# Side-chain swaps in a nanobody designed against Microbacterium PqqD

The target is coenzyme PQQ synthesis protein D (PqqD) from Microbacterium, a small protein involved in making the cofactor pyrroloquinoline quinone. The site combines a strand with neighboring helices and loops, and the binder is a 123-residue nanobody. All structures and binding effects described here come from computation, and none is measured.

Target sequence: MGHSETQQWRIADAVAWTSNSDGIVALDLESETAHPTALLGTAAFIWDELDANGPIDTEHLLRNIAMAFEVGVDEIRADVIDLLATLRDGGLATTQVSTTVG

Starting nanobody: QVQLQESGGGLVQAGGSLRLSCAASGQTSSTNAMGWFRQAPGKEREFVALIDLSDGSTYYADSVQGRFTISRDNAETTVYLQMNSLKPEDTAVYYCAAARMGLGFRSLVALYWGQGTQVTVSS

Predicted structure:
Amino acid sequence: MGHSETQQWRIADAVAWTSNSDGIVALDLESETAHPTALLGTAAFIWDELDANGPIDTEHLLRNIAMAFEVGVDEIRADVIDLLATLRDGGLATTQVSTTVG
Amino acid sequence: QVQLQESGGGLVQAGGSLRLSCAASGQTSSTNAMGWFRQAPGKEREFVALIDLSDGSTYYADSVQGRFTISRDNAETTVYLQMNSLKPEDTAVYYCAAARMGLGFRSLVALYWGQGTQVTVSS
């Protein structure tokens, strides 16, 4: 197998969250200025995926979302990447680079 | 970082109107929408209205559709919520939010909040 380098996503270590009827409310416990973040709709689904299946590579996550919402991966790629970056900038999710050698 | 300041709340009789304002200051590339949530005593915070800052598209909770109108003033980075035909069940603290919206409003991450403004609708 050749080399691959993938960006994997996971929930950040010091995050607390809870579910409510609209979605997820999450808080970075180490941020001095953090406010709770509300995640609704597909953003809540993404959070559930990170909780259940993280660390997860971006392509795998995209396939899971596309399957769940019956849409094409290409249809959602840019928006999902932007949403993940939003979670990272807010201190709620983080990335790692996985190099698989086989 | 984004700072949000709400104003315009108050006490009004049922059937009346109020206009809420939210002034945003600061900048972030992670948000593309602004809007309003509300929280009544003993209830969960719920979505009310949102405006996409890139194209002006608006979205409303079913409970306020046709009665509330969200709008913006691009010159001042201010978002407004015009609330008409108010009902006692609209009584809540209204929070301005700055958010990342995606997938045509199917995905929302509300990152920044104001401190809230009280709206009380008496019967």

Residues are numbered sequentially along each chain, with no antibody numbering scheme. In the starting model, the nanobody's CDR3 loop pairs backbone to backbone with the target: R106 with T42, L108 with L40 and A110 with A38. Binder V109 rests against target L39 and L83, while framework residues F37 and F47 cover target L40. Each mutant is built on, and compared with, the best design so far, called the working design. All swaps are in the binder.

## R106F and A110R

With R106F and A110R, predicted binding is far weaker. The original residues form backbone hydrogen bonds with target T42 and A38, respectively, but the mutant has no reliable pose. Either new side chain could in principle keep those bonds, so added bulk or relocated charge may be responsible. Their effects cannot be separated.

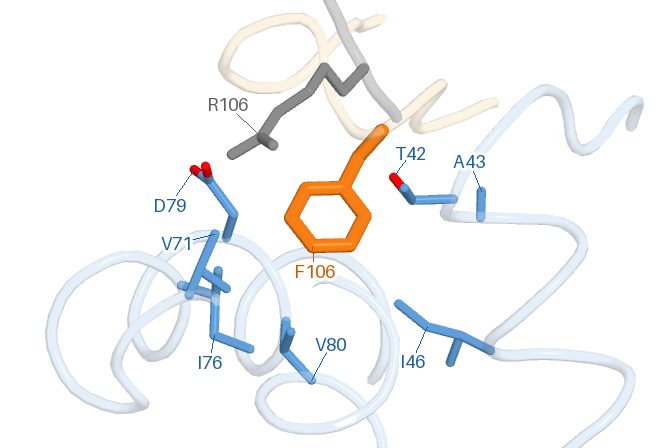
R106F is shown near target T42, I46 and D79, with the old side chain gray, the new one orange and target residues blue. Dashes in these pictures mark polar contacts in a single prediction; a bond that most other predictions lack is treated as absent in the text.

## S30G and L108F

Swapping in S30G and L108F leaves predicted binding essentially unchanged. Position 30, in CDR1, has no consistent target contact as serine or glycine. F108 keeps the leucine's backbone pairing and packing with target L40, suggesting room for another hydrophobic shape. Binder W113 gains contact with target P36, while L103 and R106 loosen their contact with target T42. The working design stays the same.

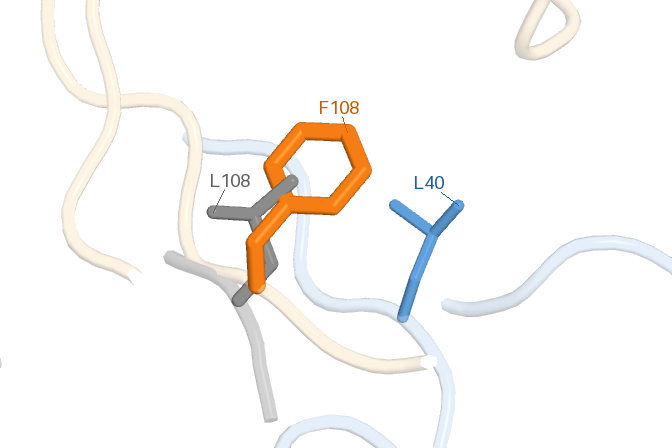
L108F is shown beside target L40.

## S30Y

S30Y ranks about level with the working design. The tyrosine reaches target A85, T86 and D89, which serine does not, but binder L111 shifts from target T86 to T37 and G90. The new contacts may simply offset the lost one, and the swap is not kept.

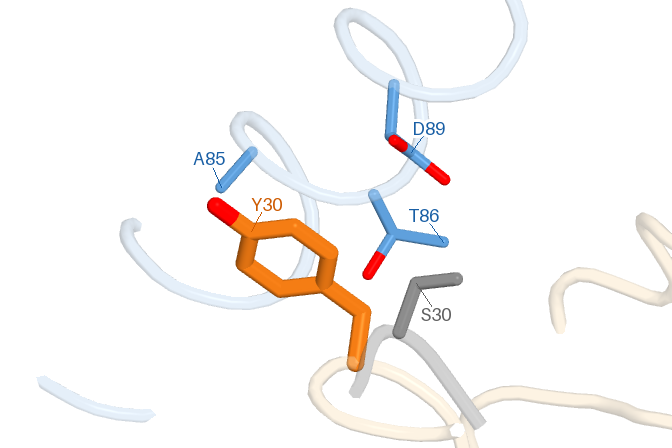
S30Y is shown with target A85, T86 and D89.

## L111V

Predicted binding hardly changes with L111V. Leucine lies against target T86, whereas the shorter valine only grazes it, and binder S107 also slips off target T42. Full contact at position 111 therefore seems dispensable here. Leucine remains.

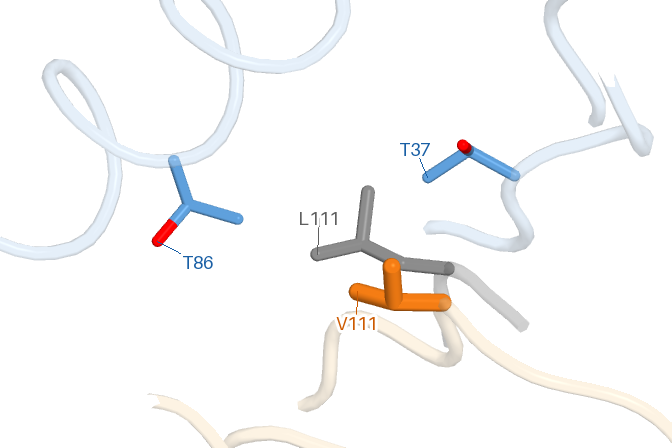
L111V is shown with target T37 and T86.

## S107K

S107K comes out far behind in the prediction. The small serine sits against target T42, and with lysine the binder cannot be placed with confidence. Although target D79 and D82 are close, so are the hydrophobic V80 and L83. One plausible explanation is that the lysine's charge would be buried without a well-placed partner.

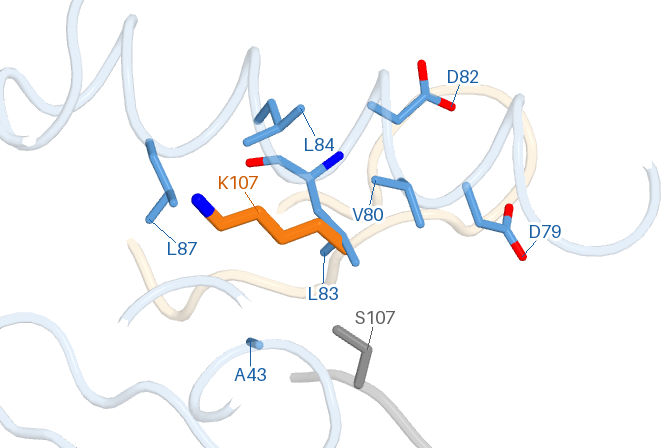
S107K, laid onto the earlier design's pose, is shown near target A43, D79, V80, D82 and L83.

## G102K and V109F

The mutant carrying G102K and V109F is predicted to bind much more weakly. Originally, G102 just brushes target D79, and V109 fits against target L39 and L83. No dependable pose emerges after the swaps. A phenyl ring may overfill the space at 109, or replacing glycine with a long side chain may disturb the loop.

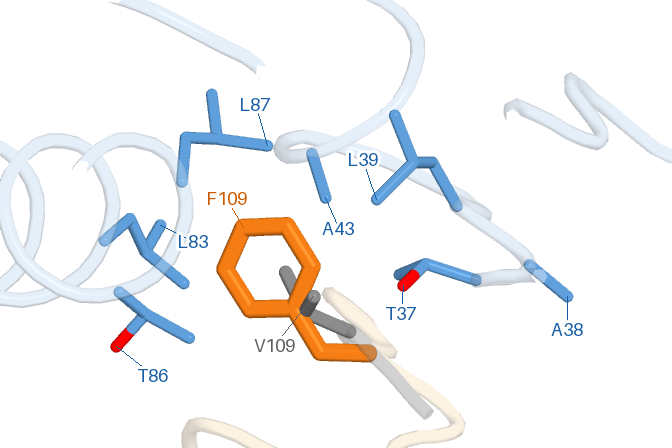
V109F is shown among target L39, A43, L83, T86 and L87.

## R100E and L111F

Together, R100E and L111F rank lower. R100 lightly touches target D82, L83 and T86, and L111 rests on T86, but the mutant's placement is uncertain. Glutamate would bring a negative charge near D82, making repulsion a reasonable guess, though the larger ring at 111 could also contribute.

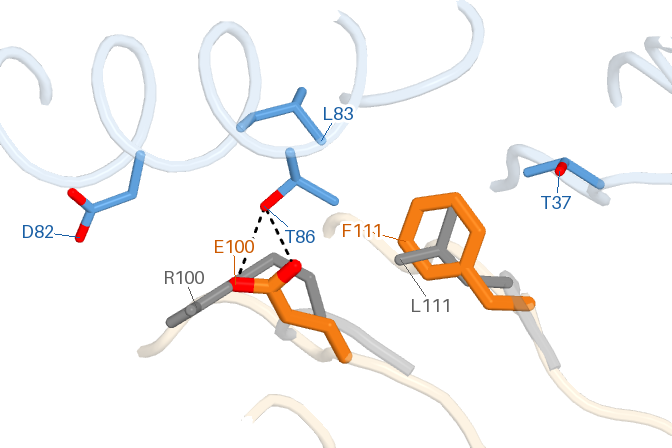
R100E and L111F are shown with target T37, D82, L83 and T86.

## R100N

R100N makes no clear difference to predicted binding. Asparagine replaces the arginine's glancing contacts with a hydrogen bond and packing against target T86, and binder W113 picks up target H35. A new hydrogen bond can yield little when both partners could otherwise bond to water. The starting nanobody remains the working design.

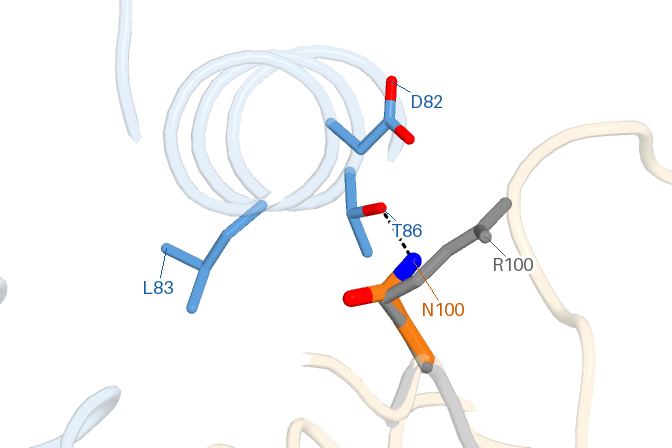
R100N is shown with target D82, L83 and T86.

## L108R and V109A

Predicted binding is sharply reduced by L108R and V109A, and the mutant lacks a trustworthy pose. The original leucine covers target L40, while the valine meets target L39 and L83. One swap adds charge and the other removes hydrophobic bulk, so either could undermine this nonpolar stretch of the interface.

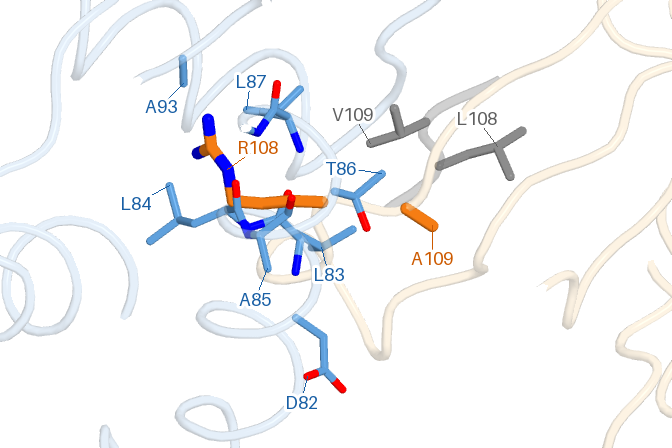
L108R and V109A, laid onto the earlier design's pose, are shown near target L83, T86 and L87.

## R100K and A110V

With R100K and A110V, the nanobody is predicted to bind much more tightly. Lysine forms a salt bridge with target D82, which arginine only skims. Valine retains the backbone bond to target A38 and adds side-chain packing there, although binder S107 loses contact with target T42.

Valine's branched side chain favors strand geometry, and lysine complements the nearby acid, so either or both may account for the gain. This mutant becomes the working design.

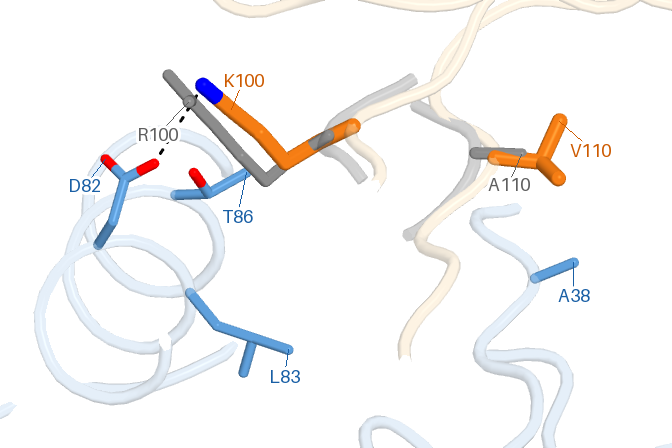
R100K and A110V are shown with target A38, D82, L83 and T86.

## V109I

V109I ranks higher. Isoleucine keeps the valine's contacts with target L39 and L83 and also reaches A43, T86 and L87. Binder S107 regains target T42, meets L83 and hydrogen-bonds to the backbone of A43. The extra carbon probably fills space between the target's strand and helices while preserving a branched shape. I109 joins the working design.

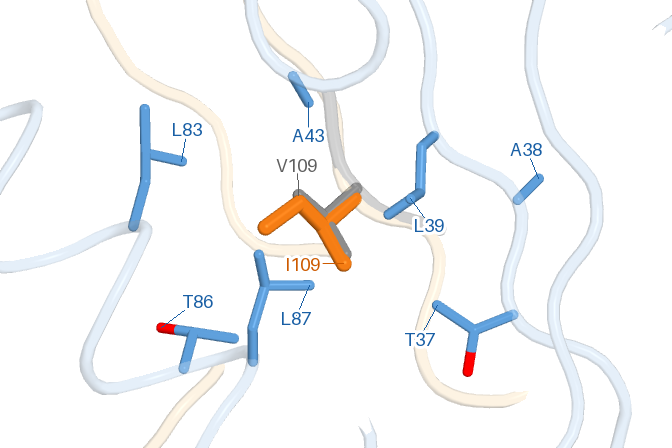
V109I is shown among target L39, A43, L83, T86 and L87.

## G102S and S107W

Predicted binding is stronger with G102S and S107W. Serine 102 turns glycine's faint contact with target D79 into a hydrogen bond. Tryptophan 107 keeps the packing against target T42 and L83, adds packing on A43 and D82, and hydrogen-bonds to the backbone of D79 instead of A43. Its broad ring and neutral NH may suit this spot better than lysine's charged tip.

The loop also rearranges. Binder L103 leaves target T42 and I76, while F105 gains T42 and I46 and now lies in a largely hydrophobic pocket that includes I65, F69, I76 and V80. Neither swap can be credited alone, and both are carried forward.

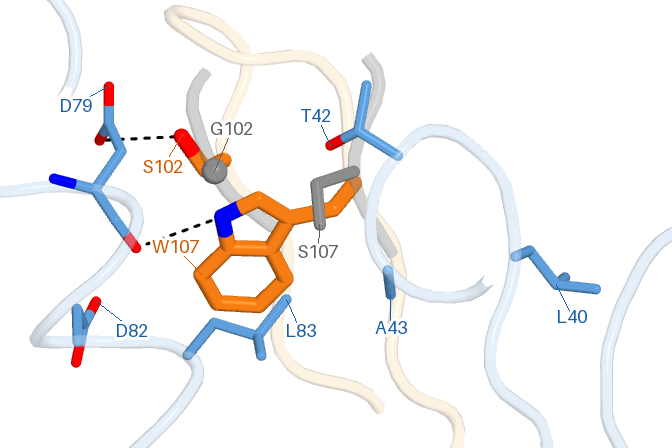
S107W and G102S are shown with target T42, A43, D79, D82 and L83.

## L103D and I109V

The pair L103D and I109V leaves predicted binding about the same. L103 now has no regular target contact, and aspartate only brushes target D79. Valine 109 keeps target L39 but gives up L83 and T86. A hydrogen bond to D79 from binder S102 is replaced by one from the G104 backbone.

The contacts do not clearly explain why undoing the isoleucine swap costs so little here, and its advantage may depend on the surrounding loop. Neither change is adopted.

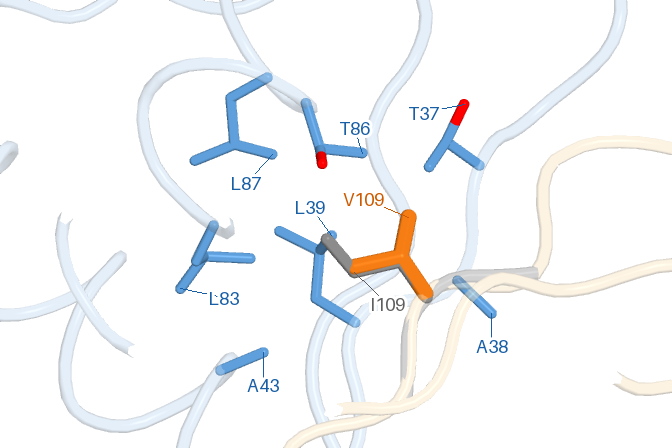
I109V is shown with target L39, L83 and T86.

## F105Q and W107F

Combining F105Q and W107F gives a mutant that ranks far lower. Glutamine makes no lasting contact, giving up F105's hydrophobic pocket and its backbone bonds to target T42 and D79. F107 touches target T42, D79 and V80 but lacks the NH that lets tryptophan bond to the D79 backbone. Binder I109 also loses target T86. Removing the ring at 105 is a likely cause, although it is not tested alone.

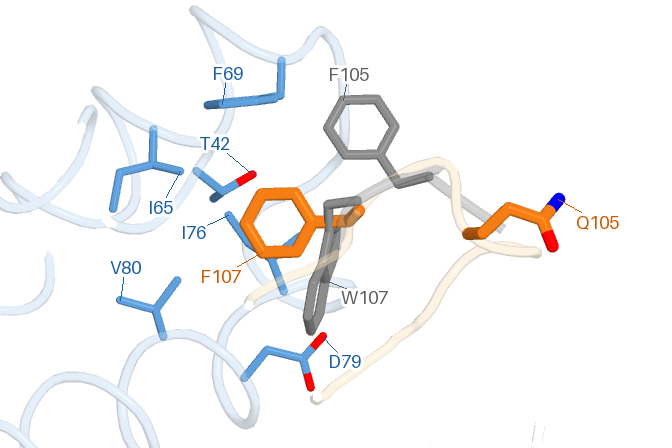
W107F and F105Q are shown near target T42, I65, F69, I76, D79 and V80, with the old binder laid onto the new pose.

## S102F and R106K

S102F with R106K falls far behind in the prediction. F102 lies against target D79, D82 and L83 but cannot make the serine's hydrogen bond. K106 keeps the positive charge yet loses the backbone bonds to target T42. Binder F105 loses T42 and I46, while W107 moves toward target I46 and I65. These shifts suggest a displaced loop whose new contacts do not make up for the old ones.

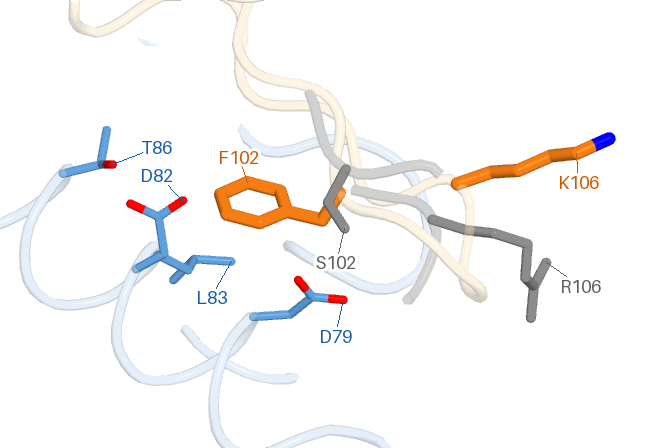
S102F and R106K are shown with target D79, D82, L83 and T86.

## L103D and G104D

L103D and G104D reduce predicted binding. Neither aspartate holds a target contact, whereas G104 at least grazes target D79. Binder R106 gains a salt bridge with D79, but S102 loses its hydrogen bond there and F105 loses target T42.

Because L103D also appears in a mutant of unchanged rank, suspicion falls on G104D or the combination. The loop may need glycine's flexibility, or the adjacent acids may be repelled by D79. The working design is retained.

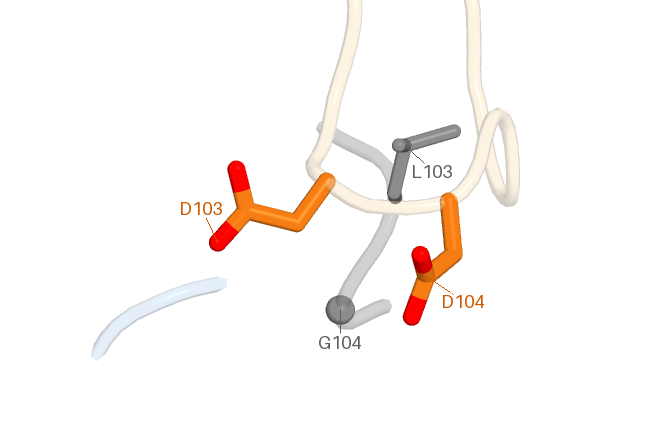
G104D and L103D are shown with the old binder laid onto the new pose, and no target residue is close enough to be drawn.

## The resulting design and what PqqD favors

The best design overall carries R100K, G102S, S107W, V109I and A110V. It ranks far higher than the starting nanobody, and its interface is predicted with confidence.

Final nanobody: QVQLQESGGGLVQAGGSLRLSCAASGQTSSTNAMGWFRQAPGKEREFVALIDLSDGSTYYADSVQGRFTISRDNAETTVYLQMNSLKPEDTAVYYCAAAKMSLGFRWLIVLYWGQGTQVTVSS

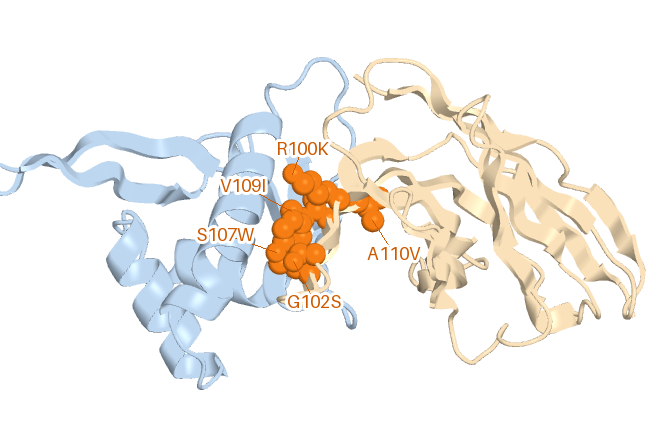
The whole final complex is shown with the target pale blue, the binder pale orange and side chains that differ from the start as orange spheres.

The predictions favor a CDR3 that pairs its backbone with target A38, L40 and T42 through binder positions 110, 108 and 106, with arginine retained at 106. Hydrophobic side chains surround this pairing: valine at 110 against A38, leucine or phenylalanine at 108 against L40, and a branched residue such as isoleucine at 109 against L39 and L83. Binder F105 occupies the pocket around target I46, I65, F69, I76 and V80, while W107 combines broad packing with a hydrogen bond to the D79 backbone.

At the target's acidic edge, the models favor lysine at binder 100 for D82 and a small hydrogen-bond donor at 102 for D79. The swaps at 30 and the shorter side chain at 111 make little predicted difference.

The clearest thing to avoid is lysine at 107. Paired swaps also caution, less conclusively, against arginine at 108 or 110, acids at 100 or 104, bulky residues at 102, alanine or phenylalanine at 109, and replacing the aromatic ring at 105.